The binder covered a largely hydrophobic surface on an SRPBCC domain-containing protein from Cyanophyceae, where strands and loops lie beside a helical stretch, with charged residues around the rim. Every structure and binding outcome described here was computed rather than measured.

Target sequence: MPTLYTEIEIRAARSQVWQILIAKERWKYWNTFLYDCDSSLPFVEGRDVALSLLRNPGEEEVQFRPIVTLVQPNYCLKWLSTIPGLQNEHVLELQDIGVNQTRFSYRQNFSGTLARFLLPFIRRDERRGIQRMAWELKQYAEKINR

Starting binder sequence: MREFFEEALDIIETAPNAKKAAQDIFNLYLEMSLLYRKGTLDEMSPEETEKLREEVIKKFRERIRRDRRR

Here is the predicted structure of the unmutated complex.
Amino acid sequence: MPTLYTEIEIRAARSQVWQILIAKERWKYWNTFLYDCDSSLPFVEGRDVALSLLRNPGEEEVQFRPIVTLVQPNYCLKWLSTIPGLQNEHVLELQDIGVNQTRFSYRQNFSGTLARFLLPFIRRDERRGIQRMAWELKQYAEKINR
Amino acid sequence: MREFFEEALDIIETAPNAKKAAQDIFNLYLEMSLLYRKGTLDEMSPEETEKLREEVIKKFRERIRRDRRR
């Protein structure tokens, strides 16, 4: 299964990083990759959320409504966009690696035959987007701790 | 679903290059996944789905070959 992946170590407690991640209505203050489109839709397993993504600054945002497939407080958040034959899953994870030290990882999983042909052309920009978000999360979380 | 494949074929034909075509098709997929979940996209037989998917892949391969020629 093709995947895109990034991770980053953040000097903040895991619970603090988690609260920043799930407060999608506040993403506009730090996150230039993902934006919240409807604050009345919280991250709840089995329900969709309204999001937009901006793969490259200066491009148009893409609005989408993935379904939330997992919410493990302080550990893992997953959501899924699917059409028959093409699925894109986002997996955001936190790991406690020491006193006020958290590893954030962000994985996108792709499945379906059409994804195999598209991914070589889009993977670089998609990976840059998740890397940009990971960096911004680190900067924001560490700034708050000062 | 038919609308997705038909629009994807149009994107392959009209986009400035293969990378832009792939990006636009992926964005189309993300936007249409909600409509699919709500049941507002036309249903297709498995045979029609396979035929249109093969056509999209065929056209995309042809576009890649054209773009590699200099």

The 70-residue binder laid its second helix across this surface, while its third met the target's helical stretch. All edits were to the binder, and each variant was compared with the working design, the best up to that point.

## Variant 1: M1I

Met1, at the binder's N-terminus, rested on target Ile83 and Pro84. Per the model, M1I probably lowered affinity, and it was dropped. Isoleucine kept only Pro84, and the third helix lost some packing. A branched side chain may have lacked methionine's flexible reach.

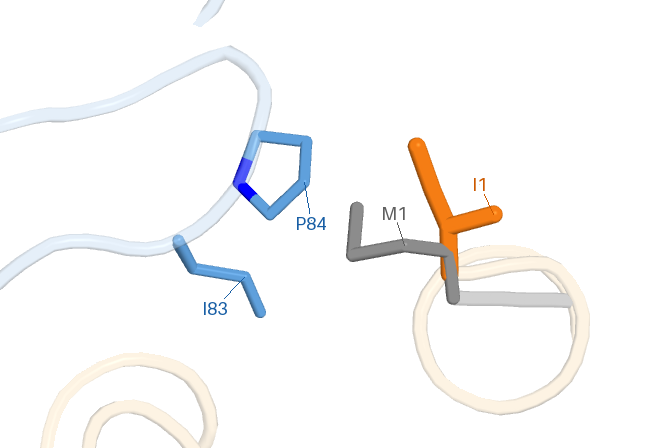
M1I beside Ile83 and Pro84, with the old side chain gray, the new one orange and target residues blue. Dashes in these pictures mark polar contacts in a single prediction; the text follows the consensus of the predictions, so the two can differ.

## Variant 2: F4Y and E31D

Phe4, in the first helix, touched target Leu114, and Glu31, in the second, touched target Val62. With F4Y and E31D together, predicted binding held, and neither was adopted. Tyr4 found no steady partner and Asp31 only grazed target Gln63. Other binder residues took up Leu114, perhaps compensating.

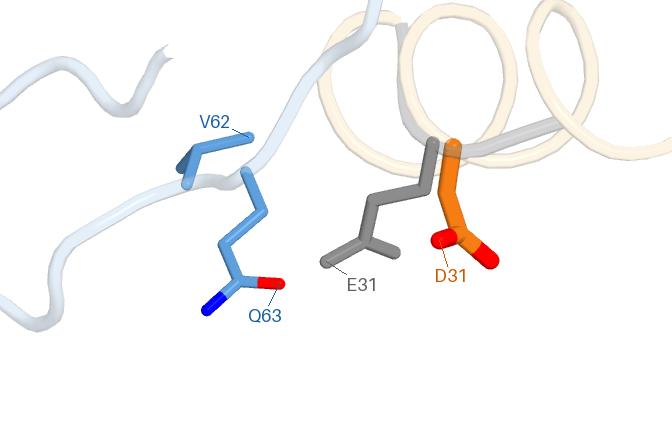
E31D near Val62 and Gln63.

## Variant 3: L34F

Leu34, in the second helix, lay against target Arg65. The affinity prediction for L34F came back higher, and the edit entered the working design. The ring touched target Asp48 as well as Arg65, suggesting that a flat face covered this charged rim well.

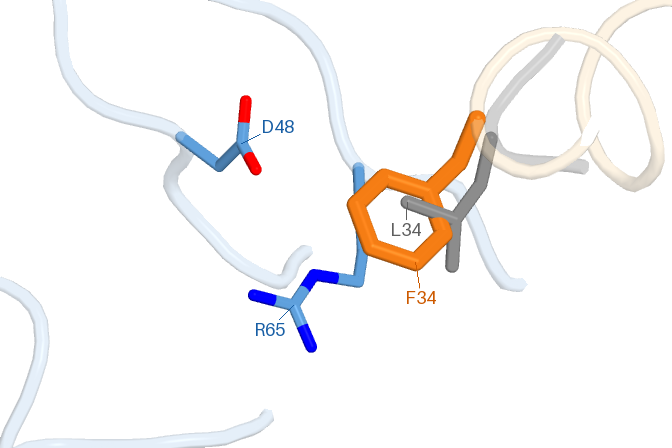
L34F with Asp48 and Arg65.

## Variant 4: R37A

Arg37, further along that helix, touched target Ile67; in the starting design it had formed a salt bridge to target Asp48. According to the model, R37A probably weakened binding, so arginine stayed. Alanine made no lasting contact, presumably being too short to reach the rim.

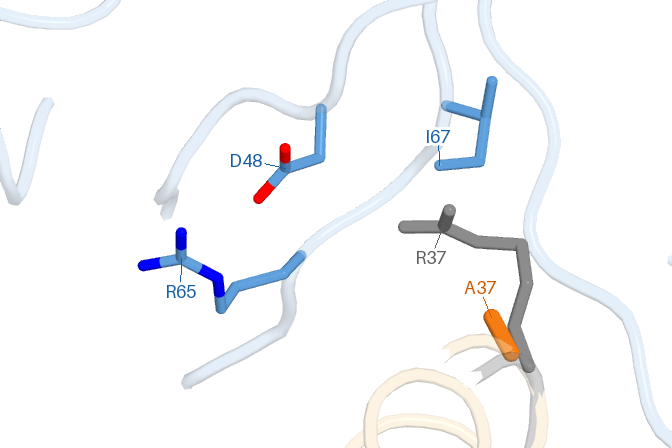
R37A with Asp48, Arg65 and Ile67.

## Variant 5: F34W

Phe34 spanned target Asp48 and Arg65. The predicted consequence of F34W was poorer binding, and it was discarded. Tryptophan retained only Arg65, and binder Arg37 lost target Ile67. The larger ring may have fitted awkwardly and disturbed its neighbor.

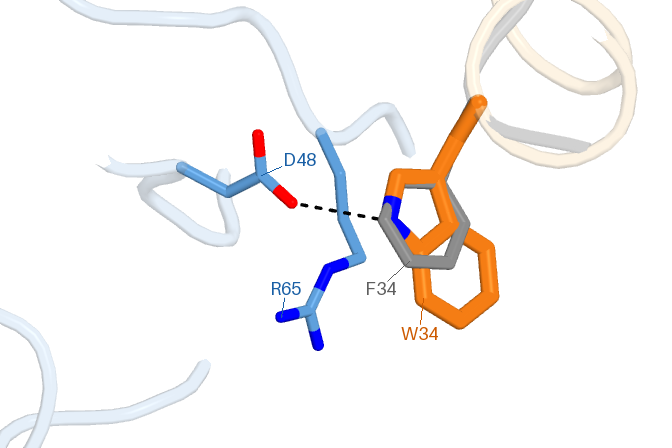
F34W with Asp48 and Arg65.

## Variant 6: Y29H

Tyr29, midway along the second helix, hydrogen-bonded to the backbone of target Ser81 and Asn88 and also touched Thr82, Ile83 and Leu86. For Y29H, computed affinity went up, and the edit was kept. Histidine gave up those hydrogen bonds but still met Ser81, Ile83 and Leu86, while binder Ser33 gained a hydrogen bond to the Thr82 backbone. A shorter side chain may have let the helix settle more comfortably.

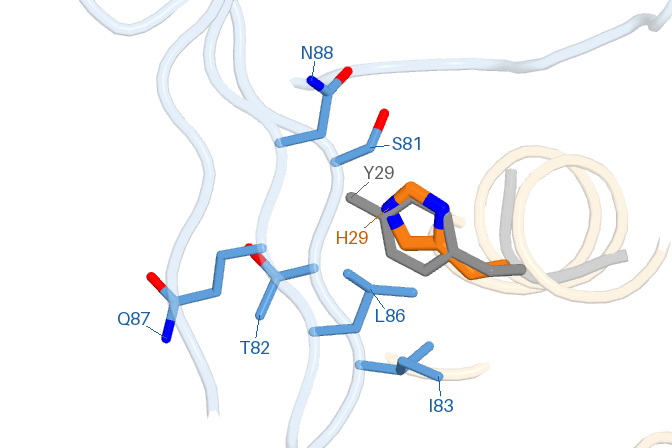
Y29H among Ser81, Thr82, Ile83, Leu86, Gln87 and Asn88.

## Variant 7: M1L

Met1 still lay on target Ile83 and Pro84. The model suggested that M1L lowered affinity sharply, so methionine remained. Leucine, like isoleucine, touched only Pro84, and the hydrogen bonds from binder Ser33 and Arg53 disappeared. Both results pointed toward a need for an unbranched chain.

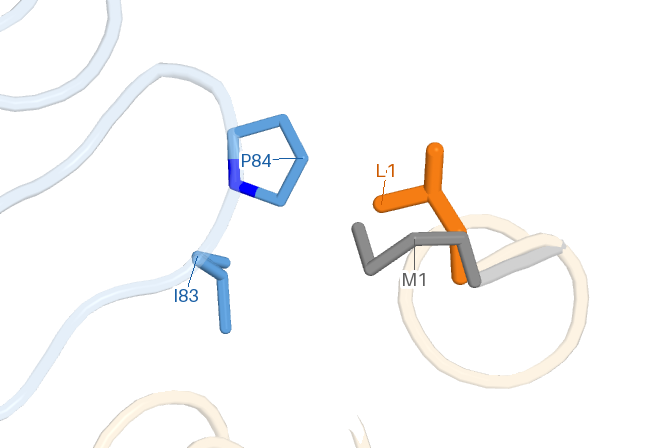
M1L beside Ile83 and Pro84.

## Variant 8: A22E and L30I

In the second helix, Ala22 sat against target Leu118 and Phe121, and Leu30 against target Val62 and Phe64. Under A22E and L30I, predicted binding worsened greatly, and both were dropped. Glu22 added contacts, including hydrogen bonds to the backbone of target Phe121 and Ile122, and Ile30 added target Ser81. Forcing a charge into a snug hydrophobic site was a plausible cost, though neither edit was tested alone.

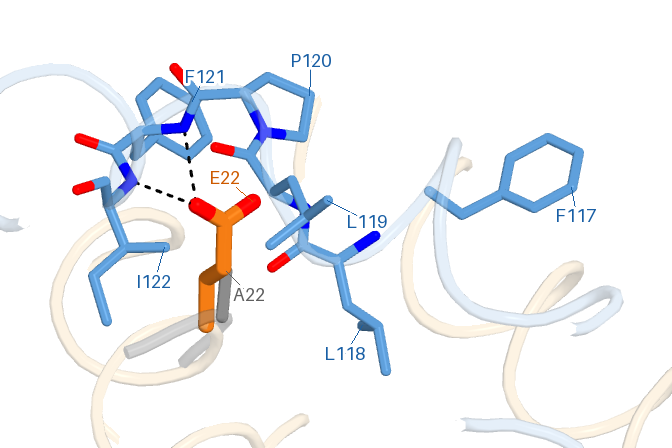
A22E against the stretch from Phe117 to Ile122.

## Variant 9: F60Y

Phe60, in the third helix, nestled among target Phe117, Leu118 and Phe121. With F60Y the affinity estimate fell, and phenylalanine was retained. Tyrosine kept both aromatic partners but lost Leu118, probably because its hydroxyl suited this oily patch poorly.

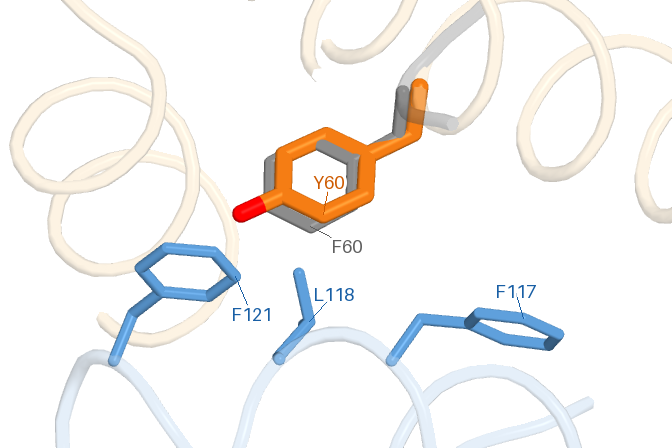
F60Y with Phe117, Leu118 and Phe121.

## Variant 10: F34N

Phe34 covered target Asp48 and Arg65. Per the model, F34N probably reduced affinity by a large margin, and it was set aside. Asparagine hydrogen-bonded to Asp48 and still touched Arg65, but binder Ser33 and Arg37 lost their hydrogen bonds to the target backbone. Nonpolar bulk apparently mattered more here than a polar partner for Asp48.

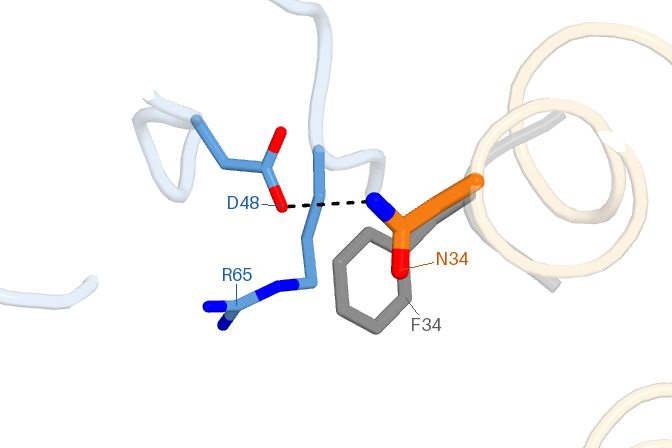
F34N with Asp48 and Arg65.

## Variant 11: A22K and R37G

Ala22 faced target Leu118 and Phe121. Arg37 paired with target Asp48, hydrogen-bonded to the Arg65 backbone and touched Ile67. When A22K and R37G were combined, predicted binding deteriorated severely, and neither was kept. The model could not place the binder reliably, so new contacts were unknown. Lysine may have crowded its site, or glycine may have removed an anchor and loosened the helix.

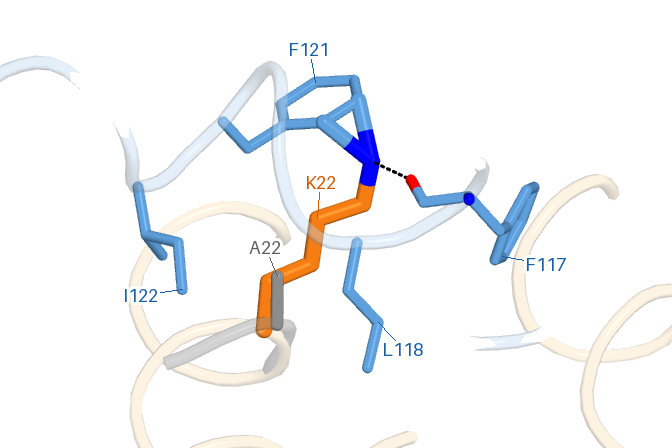
A22K near Phe117, Leu118, Phe121 and Ile122.

## Variant 12: R53I and I64V

In the third helix, Arg53 hydrogen-bonded to target Thr113, and Ile64 touched target Phe121. Computed affinity rose for R53I with I64V, and both joined the working design. Ile53 lay on target Pro84, Val64 kept Phe121, and binder Val56 and Ile57 gained target Leu114. Closer hydrophobic packing along the helix was the likely reason, but the credit belonged to the pair.

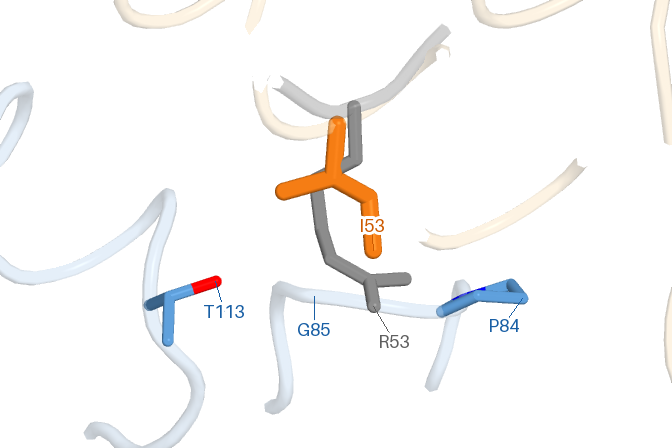
R53I with Pro84, Gly85 and Thr113.

## Variant 13: F34L

Phe34 still rested on target Asp48 and Arg65. By the model's estimate, F34L probably left affinity about the same, and phenylalanine stayed. Leucine lost Asp48, while binder Tyr36 gained target Thr82. The ring's earlier advantage thus seemed to depend on the surrounding design.

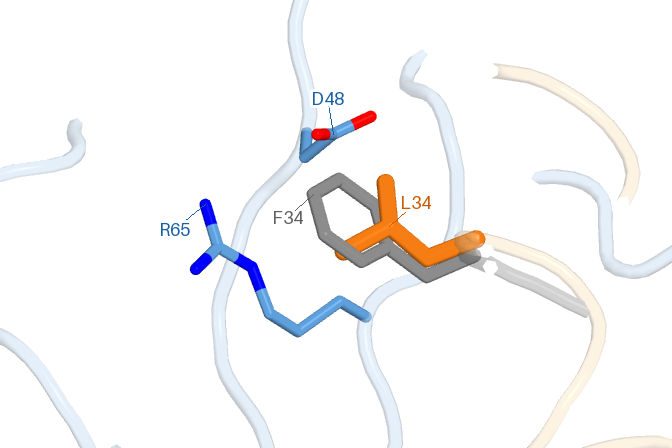
F34L with Asp48 and Arg65.

## Variant 14: H29F

His29 contacted target Ser81, Ile83 and Leu86. Following H29F, predicted binding held steady, so histidine remained. Phenylalanine also reached target Thr82, Gln87 and Asn88, though some packing was lost elsewhere. Since both rings served, tyrosine's drawback may have been its projecting hydroxyl.

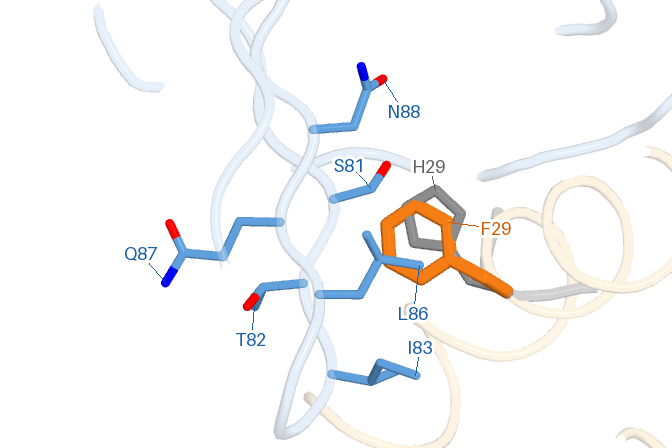
H29F among Ser81, Thr82, Ile83, Leu86, Gln87 and Asn88.

## Variant 15: N27D and M32F

In the second helix, Asn27 hydrogen-bonded to target Arg55 and touched Val62, while Met32 just brushed target Ile83. For N27D with M32F the affinity prediction was flat, and neither was carried forward. Asp27 made a salt bridge to Arg55, and Phe32 remained peripheral. The new charge pair may have gained little once the cost of shedding water was paid.

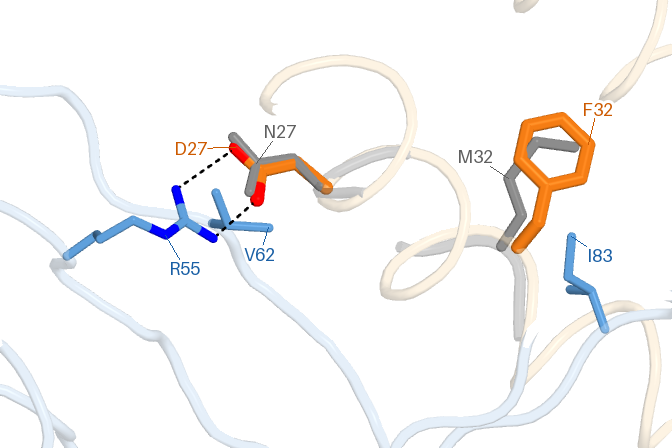
N27D and M32F with Arg55, Val62 and Ile83.

## Variant 16: I57V

Ile57, in the third helix, met target Thr113, Leu114 and Phe117. The model indicated that I57V probably did not alter affinity, and isoleucine was retained. Valine lost Thr113, but binder Ile53 picked it up, perhaps offsetting the missing carbon.

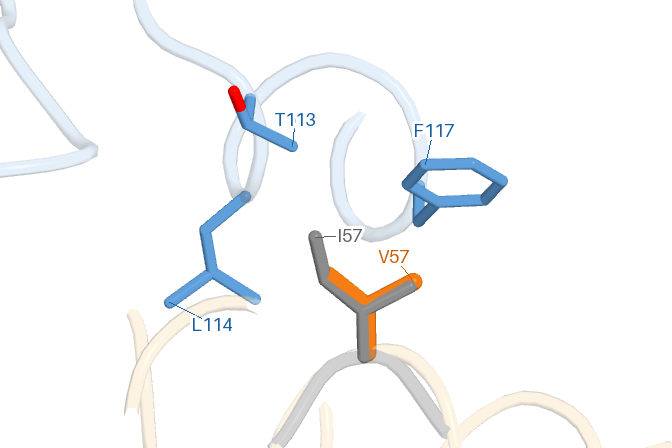
I57V with Thr113, Leu114 and Phe117.

## The final design

The best design overall was variant 12, carrying Y29H, L34F, R53I and I64V. It was predicted to bind far better than the start, with a confidently modelled interface.

Final binder sequence: MREFFEEALDIIETAPNAKKAAQDIFNLHLEMSFLYRKGTLDEMSPEETEKLIEEVIKKFRERVRRDRRR

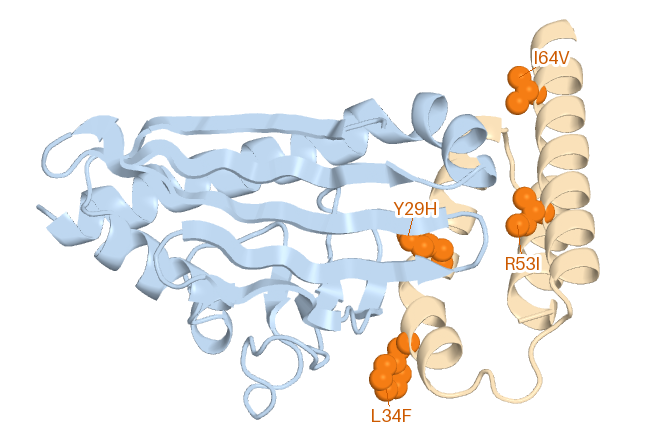
The whole final complex, with the target pale blue, the binder pale orange and side chains that differ from the start as orange spheres.

## What the target wanted

The predictions favored hydrophobic cover for target Leu114, Phe117, Leu118 and Phe121: binder Phe60, a small Ala22, and aliphatic residues at 57 and, as a pair, at 53 and 64. Binder Phe26 and Leu30 filled the middle of the interface, although neither was varied alone. Near target Ser81 to Leu86, the model preferred histidine or phenylalanine at binder position 29, with Ser33 bonding to the backbone and methionine at position 1. At the Asp48 and Arg65 rim, it favored binder Arg37 and phenylalanine at 34, where leucine also served in the final background.

The predictions argued against branched chains at binder position 1, tyrosine at 29 or 60, tryptophan or asparagine at 34, and shortening Arg37. Long charged residues at 22 also looked unfavorable, though they appeared only alongside other edits.